The target is the UPF0342 protein IV68_GL000114 from Weissella, or possibly one domain of it. The site is mostly helical, with a few loop residues, and mixes hydrophobic side chains with polar and charged ones. The binder is an antibody Fv with a heavy and a light chain, each numbered sequentially.

Target sequence: MVNIFDNVNAVATDLRETPQFKNLAEALKQVRANEEANTLFTNFQKAQYALNQAIQSGQEPEEAQMKEWQTIASDMEKFDELKRLMESEQALNQLLTQINNTITQPISELYAQK

Starting design: VH: QVQLVQSGAEVKKPGSSVKVSCKASGGSFRAYSISWVRQAPGQGLEWMGWIRLLGGFTNYAQKFQGRVIITADESSNTAYMELNSLKSEDTAVYYCAKNYGLLGLFAYRYPPPPFNIWGQGTMVTVSS VL: DIVLTQTPLSLPVSLGDQASISCRSSQSLLLLNGDNSLHWYLQKPGQSPKLLIYKVSNRYSGVPDRFSGSGSGTDFTLKISRVEAEDLGVYFCSQITLNYPATFGAGTKLELK

Structure prediction before any mutation:
Amino acid sequence: MVNIFDNVNAVATDLRETPQFKNLAEALKQVRANEEANTLFTNFQKAQYALNQAIQSGQEPEEAQMKEWQTIASDMEKFDELKRLMESEQALNQLLTQINNTITQPISELYAQK
Amino acid sequence: QVQLVQSGAEVKKPGSSVKVSCKASGGSFRAYSISWVRQAPGQGLEWMGWIRLLGGFTNYAQKFQGRVIITADESSNTAYMELNSLKSEDTAVYYCAKNYGLLGLFAYRYPPPPFNIWGQGTMVTVSS
Amino acid sequence: DIVLTQTPLSLPVSLGDQASISCRSSQSLLLLNGDNSLHWYLQKPGQSPKLLIYKVSNRYSGVPDRFSGSGSGTDFTLKISRVEAEDLGVYFCSQITLNYPATFGAGTKLELK
Repeated sequence: MVNIFDNVNAVATDLRETPQFKNLAEALKQVRANEEANTLFTNFQKAQYALNQAIQSGQEPEEAQMKEWQTIASDMEKFDELKRLMESEQALNQLLTQINNTITQPISELYAQK
Repeated sequence: QVQLVQSGAEVKKPGSSVKVSCKASGGSFRAYSISWVRQAPGQGLEWMGWIRLLGGFTNYAQKFQGRVIITADESSNTAYMELNSLKSEDTAVYYCAKNYGLLGLFAYRYPPPPFNIWGQGTMVTVSS
Repeated sequence: DIVLTQTPLSLPVSLGDQASISCRSSQSLLLLNGDNSLHWYLQKPGQSPKLLIYKVSNRYSGVPDRFSGSGSGTDFTLKISRVEAEDLGVYFCSQITLNYPATFGAGTKLELK
């Protein structure tokens, strides 16, 4: 009987050694070391969470919420730390997408059999 | 009142390229993800790829990887889809559609929302 | 890629009939937060698709209550309790999860007998 979670735990362990994970860890460290950048990042996360609550309820966000988000996003561009953080998050997202595609490929092949 | 207005119909020869535009009016363009979805005559919908305006991140369907380029110009609130090496099978109506793009690891916690606003479509005909 | 399989592909009806459309996903669409990321669109003849139902069972703004959605995981159903002329067209299920390519079912054409 195959225990899939032994391999899943091994993937999680290996993830910590990838350049994508290490770059994200370093980017977060640099953001936290700059109080102004860290405060702006925290505010961005709050604004994005609020936007998501409106969106998930099937509503268009209020204009004021959108303007607040846009102002914070523009201010984030002033900090190299936050640009690197966004790039690192995208790179990790691409890695996770590749892992998921590999894991789910056998299922997709079943539906492709005609 | 967000609207997406696309460029006009095009007739192309095999082997050429097409670039379709999608202009957003209203709203906060930078908060959007713009997807391109095509529909061949009498066929279903086929997602081609998207761009998340904040950060300029793109993702392409494997079928179109290497042939499609999705870009945006924030100063004009316009997204573009360029499809290269056109074949007769690429004859379709091309739609742009928006949802809101969430960044970072937030996307693993919440799904992207559905496409709530669609452009009117752009017919691209590829014929000899 | 997540494959969505719709049945039937053509659904002839008379006005006033009930209609039921199935969508089956090659992978579970159930997220850790309990939501399923399955959506329904209606494309009327000559028009772009329009959002009908989001997250399985939530009607989008302006959608009549004769439309209902149900299901979880891999099996989903759209029901129309009493078909009206304005409901004719092609229905698509769709998913967007975990930054996968968005995918659509092949469509179900709801048409008069």

All structures and effects on binding here are computed, not measured. Each candidate is built on the current lead, initially the starting design.

## Candidate 1: heavy 100, 105, 108 and light 27

Benchmarked against the starting design, heavy Y100D, L105I and Y108R with light Q27W rank lower for predicted binding. Heavy Y100 lies against target I55, E60, P61 and M66 and hydrogen-bonds to E60. Aspartate keeps none of this, plausibly because it is short and shares E60's charge. The other mutations make new contacts, including a salt bridge from heavy R108 to target E89, but the binder shifts and the set is dropped.

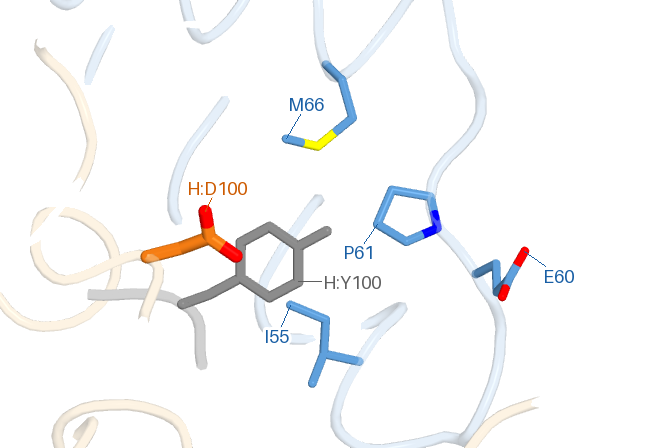
Heavy Y100D beside target I55, E60, P61 and M66, with the old side chain gray, the new one orange and target residues blue. In every panel, a dashed line is a polar contact in that particular model; the text counts only contacts that most of the models share.

## Candidate 2: heavy 30 and 103

Heavy R30K with L103F, compared with the current lead, is predicted to enhance affinity. In CDR-H1, lysine keeps arginine's contacts with target W69 and E77, including the salt bridge, and adds A73 and S74. In CDR-H3, phenylalanine retains target F44, M86 and the backbone hydrogen bond to Q48 while reaching M76 and E89. Both extend contact without changing chemical character, and both are carried forward.

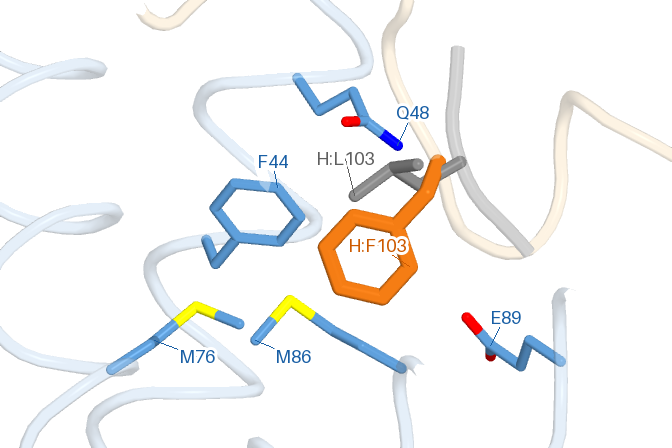
Heavy L103F with target F44, Q48, M76, M86 and E89.

## Candidate 3: heavy 28 and light 98

Relative to the current lead, heavy S28Y with light L98G makes the modelled interaction stronger. Serine touches target M66 and hydrogen-bonds to Q70. Tyrosine spreads across E63, M66, K67 and Q70 and bonds to E63 instead, which suits a ring with a polar tip. Light 98 gives up only marginal contact, so tyrosine is the likelier contributor. Both mutations stay.

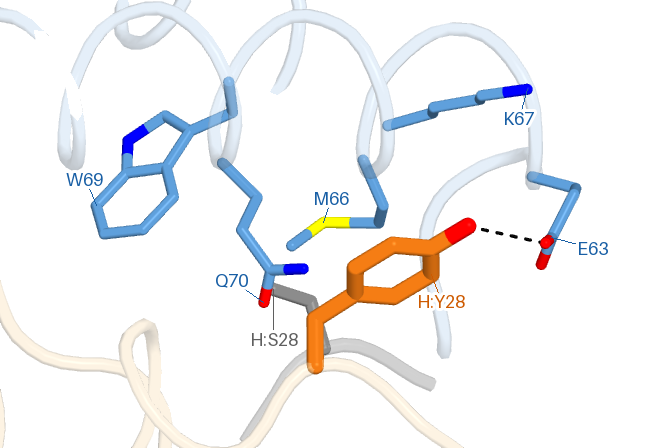
Heavy S28Y with target E63, M66, K67, W69 and Q70.

## Candidate 4: heavy 55 and 104

Following heavy G55F and G104P, the binder is expected to bind about as tightly as the current lead. In CDR-H2, phenylalanine turns a position without steady contact into one touching target M76, E77, L82, K83 and M86. Proline settles against target E89. However, heavy F106 loses target Y49 and N52, which may cancel the gains. The lead is unchanged.

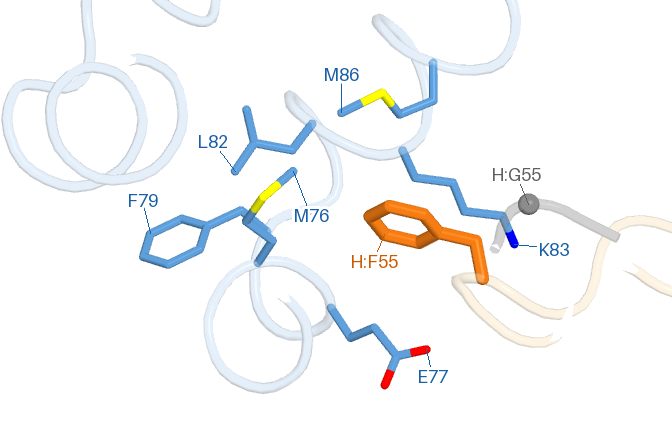
Heavy G55F with target M76, E77, F79, L82, K83 and M86.

## Candidate 5: heavy 31 and 108

Applied to the current lead, heavy A31V and Y108Q are roughly binding-neutral in the prediction. Valine adds target M66 to alanine's contact with W69. Glutamine trades tyrosine's hydrogen bond to the target E89 backbone for bonds to N93, keeping L96 but losing L92. This looks like an even exchange, and neither is kept.

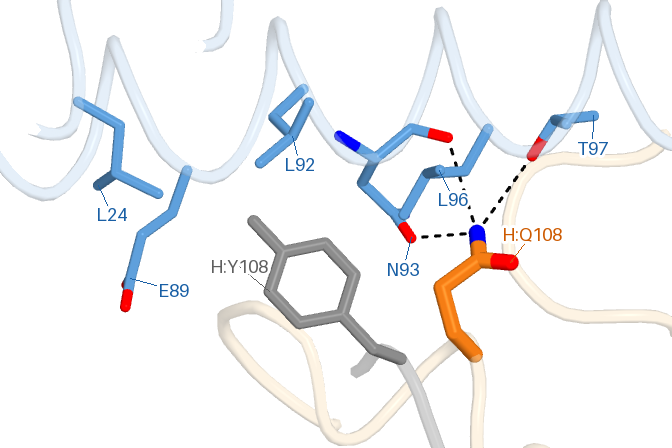
Heavy Y108Q with target L24, E89, L92, N93, L96 and T97.

## Candidate 6: heavy 55, 104, 106 and 107

The variant with heavy G55F, G104P, F106G and A107G has increased predicted affinity relative to the current lead. Heavy F55 again covers the patch around target M76, L82 and M86, and heavy P104 now meets target Q90 and N93. Heavy 106 gives up target Q48, Y49 and N52 for a backbone hydrogen bond to E89, while heavy 107 loses its bond to N93.

Only the two new glycines distinguish this from candidate 4. Their flexibility may let CDR-H3 accommodate the proline as the binder shifts. All four mutations enter the lead.

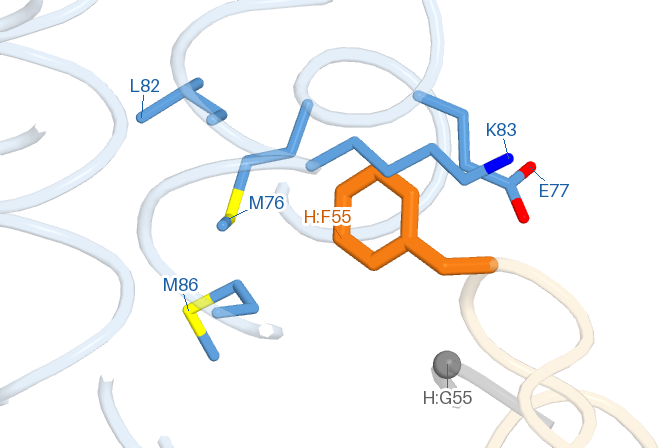
Heavy G55F with target M76, E77, L82, K83 and M86.

## Candidate 7: heavy 28 and 54

Benchmarked against the current lead, heavy Y28T with L54R ranks far lower for predicted binding. Threonine retains only target Q70. Arginine forms a salt bridge with target E77 but abandons leucine's contacts with F44 and W69. The binder moves, and heavy K30 loses its packing too. A salt bridge seems poor compensation for so much nonpolar contact, and the pair is discarded.

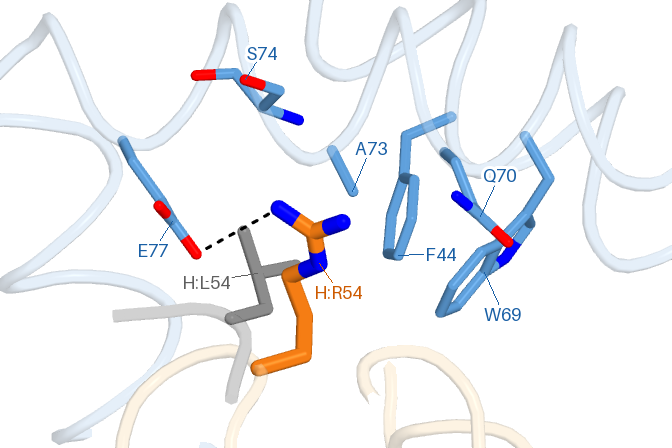
Heavy L54R with target F44, W69, Q70, A73, S74 and E77.

## Candidate 8: heavy 109, 111 and light 31

Heavy R109P and P111F with light L31Y, compared with the current lead, are predicted to enhance affinity. Proline keeps target L96 but loses N93, and heavy 111 only grazes target Q56 either way. In CDR-L1, tyrosine reaches target N100 where leucine has no steady contact. Elsewhere, light S28 gains a hydrogen bond to target T104 and heavy L105 meets Q48. Better seating of the loops may explain the result. All three are carried forward.

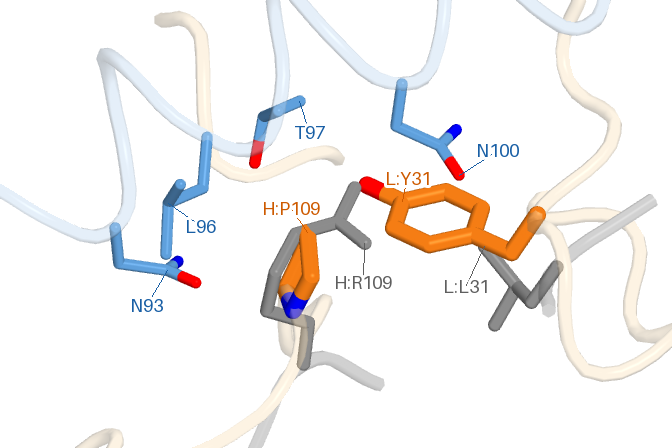
Heavy R109P and light L31Y with target N93, L96, T97 and N100.

## Candidate 9: heavy 50, 54 and light 30

Relative to the current lead, heavy W50Y and L54P with light L30H make the modelled interaction weaker. Heavy 50 stays peripheral, while the compact proline loses target F44 and E77. Light L30 rests on target T104 and I107 and makes backbone hydrogen bonds to N100 and T104, all of which histidine loses. Either leucine could account for the decline, and the lead stands.

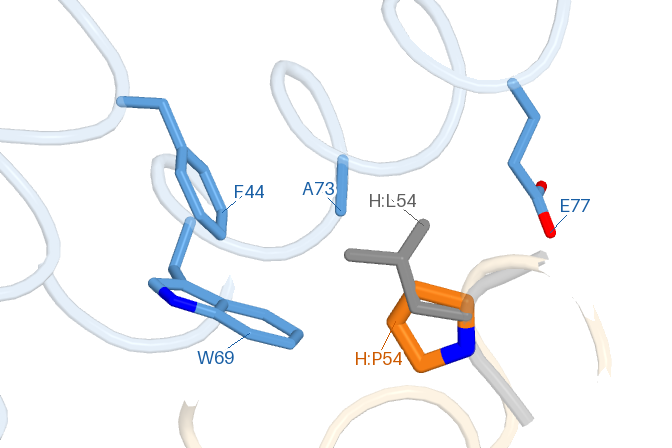
Heavy L54P with target F44, W69, A73 and E77.

## Candidate 10: heavy 54 and light 55

Following heavy L54N and light K55S, the binder is expected to bind less tightly than the current lead. Asparagine keeps target W69 and hydrogen-bonds to E77, but it too loses F44. In CDR-L2, serine appears too short to replace lysine's hydrogen bonds to target Q56. Neither is adopted.

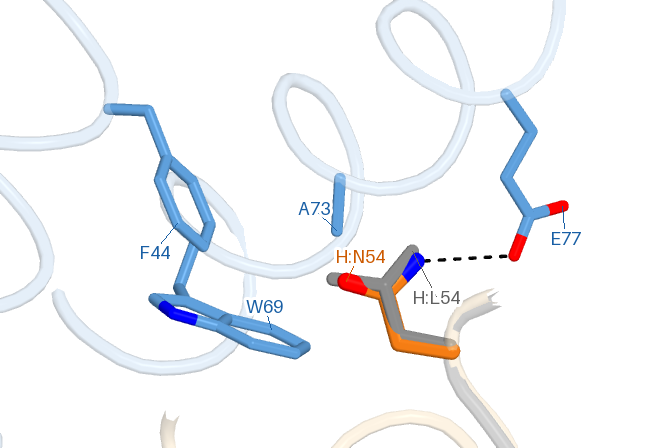
Heavy L54N with target F44, W69, A73 and E77.

## Candidate 11: heavy 103 and light 31

Applied to the current lead, heavy F103I and light Y31L disfavor predicted binding. Isoleucine keeps target M86 and the backbone bond to Q48 but loses F44 and Q90. Light 31 lets go of target N100, and its neighbors lose hydrogen bonds to T104. This mirrors candidates 2 and 8, suggesting that rings suit these positions. Both rings remain.

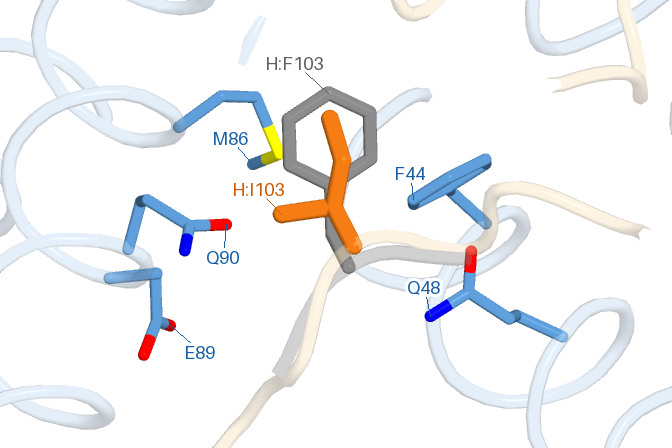
Heavy F103I with target F44, Q48, M86, E89 and Q90.

## Candidate 12: heavy 30, 105 and 109

The variant with heavy K30N, L105M and P109T has decreased predicted affinity relative to the current lead. Asparagine exchanges the salt bridge to target E77 and packing on W69, A73 and S74 for contact with Q70. Methionine keeps all of leucine's partners, including target F41, F44 and M86, while threonine only brushes L96. Losing lysine is the likeliest cost, and the set is dropped.

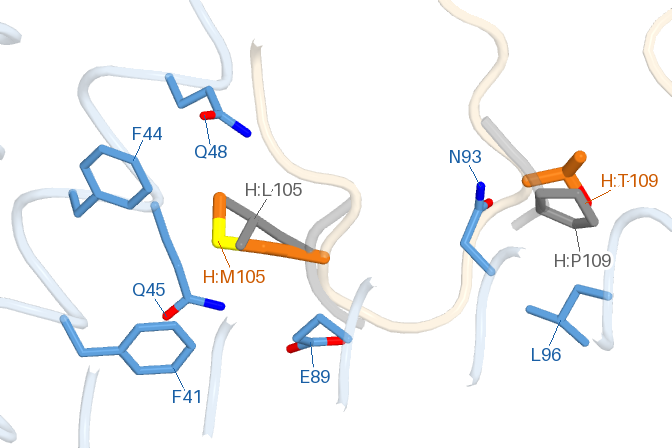
Heavy L105M and P109T with target F41, F44, Q45, Q48, E89, N93 and L96.

## Candidate 13: heavy 54, 106 and light 30

Benchmarked against the current lead, heavy L54N and G106K with light L30N rank far lower for predicted binding. Heavy 54 again loses target F44 despite new hydrogen bonds. Lysine forfeits glycine's backbone bond to target E89 without forming a salt bridge, and light 30 keeps only its bond to N100. Losses in three loops probably add up, and the lead is retained.

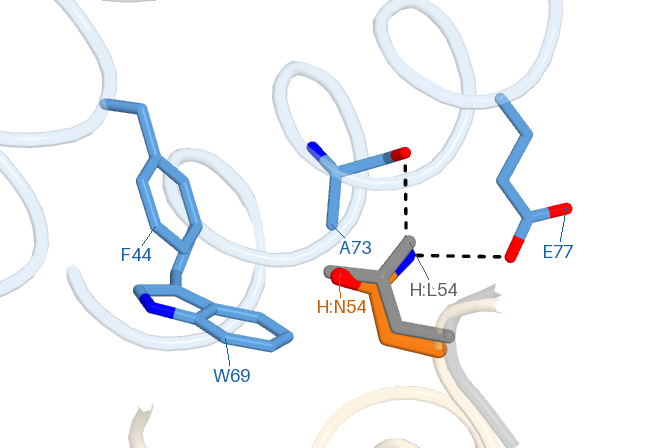
Heavy L54N with target F44, W69, A73 and E77.

## Candidate 14: heavy 55 and 57

Heavy F55S with F57D, compared with the current lead, is predicted to reduce affinity sharply. Together the rings cover target M76, E77, L82, K83, M86, E87 and Q90, whereas their small polar replacements merely skim Q90. This stretch seems to need broad nonpolar cover, even over its charged residues. Both phenylalanines stay.

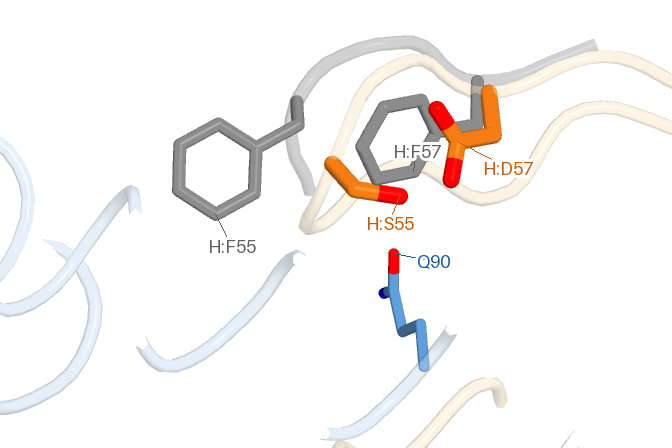
Heavy F55S and F57D near target Q90, with the old binder laid onto the new pose.

## Candidate 15: heavy 108 and light 98

Relative to the current lead, heavy Y108Q with light G98L makes the modelled interaction neither clearly stronger nor weaker. Heavy 108 now has little contact with either side chain. The restored leucine meets target N93 and bonds through its backbone to Q94, without evident benefit. Both positions appear tolerant, and the lead is unchanged.

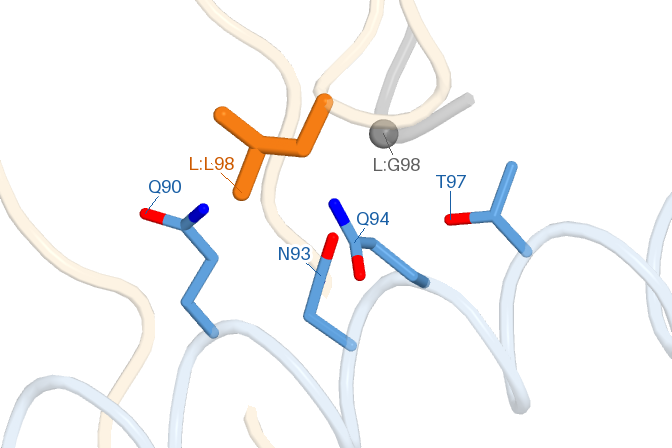
Light G98L with target Q90, N93, Q94 and T97.

## Candidate 16: heavy 28 and 104

Following heavy Y28R and P104N, the binder is expected to bind less tightly than the current lead. Arginine forms a salt bridge with target E63 and keeps M66 and K67, but loses Q70. Asparagine gives up proline's packing on target E89 and N93 and may loosen the loop. Neither is kept.

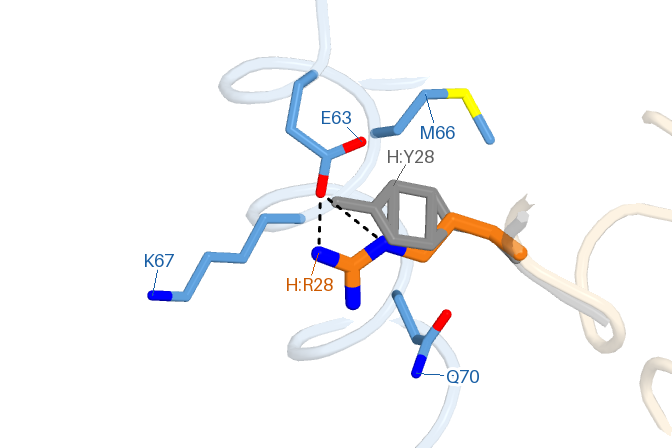
Heavy Y28R with target E63, M66, K67 and Q70.

## What the predictions favor

The best design is candidate 8, which also carries the mutations from candidates 2, 3 and 6. Its predicted binding is far better than the starting design's, and its interface is modelled with confidence.

Final design: VH: QVQLVQSGAEVKKPGSSVKVSCKASGGYFKAYSISWVRQAPGQGLEWMGWIRLLFGFTNYAQKFQGRVIITADESSNTAYMELNSLKSEDTAVYYCAKNYGLFPLGGYPYFPPPFNIWGQGTMVTVSS VL: DIVLTQTPLSLPVSLGDQASISCRSSQSLLYLNGDNSLHWYLQKPGQSPKLLIYKVSNRYSGVPDRFSGSGSGTDFTLKISRVEAEDLGVYFCSQITGNYPATFGAGTKLELK

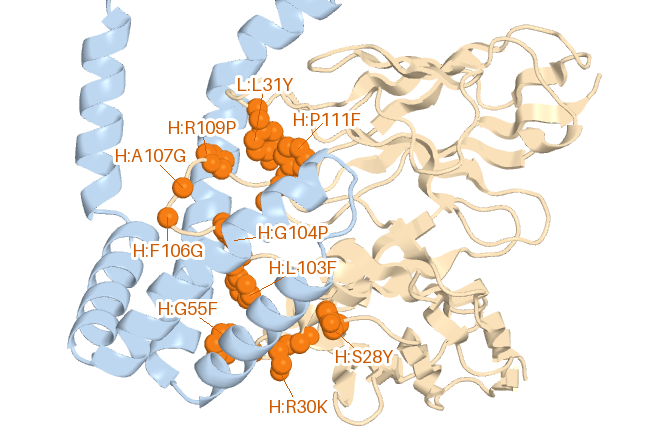
The final complex, with the target pale blue, the binder pale orange and side chains that differ from the start shown as orange spheres.

Because every candidate combines mutations, preferences at single positions are inferences. The predictions favor a hydrophobic core: heavy L54, F103 and L105 around target F44, with heavy F55 and F57 covering the stretch around M86. Tyrosines suit the mixed surfaces, with heavy 28 near target E63, heavy 100 near E60 and light 31 against N100.

A long positive side chain suits heavy 30 beside target E77, while light K55 bonds to Q56 and light L30 holds T104 and I107. Within CDR-H3, the predictions favor proline at heavy 104 together with glycines at 106 and 107. Heavy 108 and light 98 look more permissive.

Avoid an acid at heavy 100, small polar replacements for the contacting rings, and polar or compact substitutes for heavy L54. Here, a new hydrogen bond or salt bridge does not appear to repay the loss of nonpolar packing.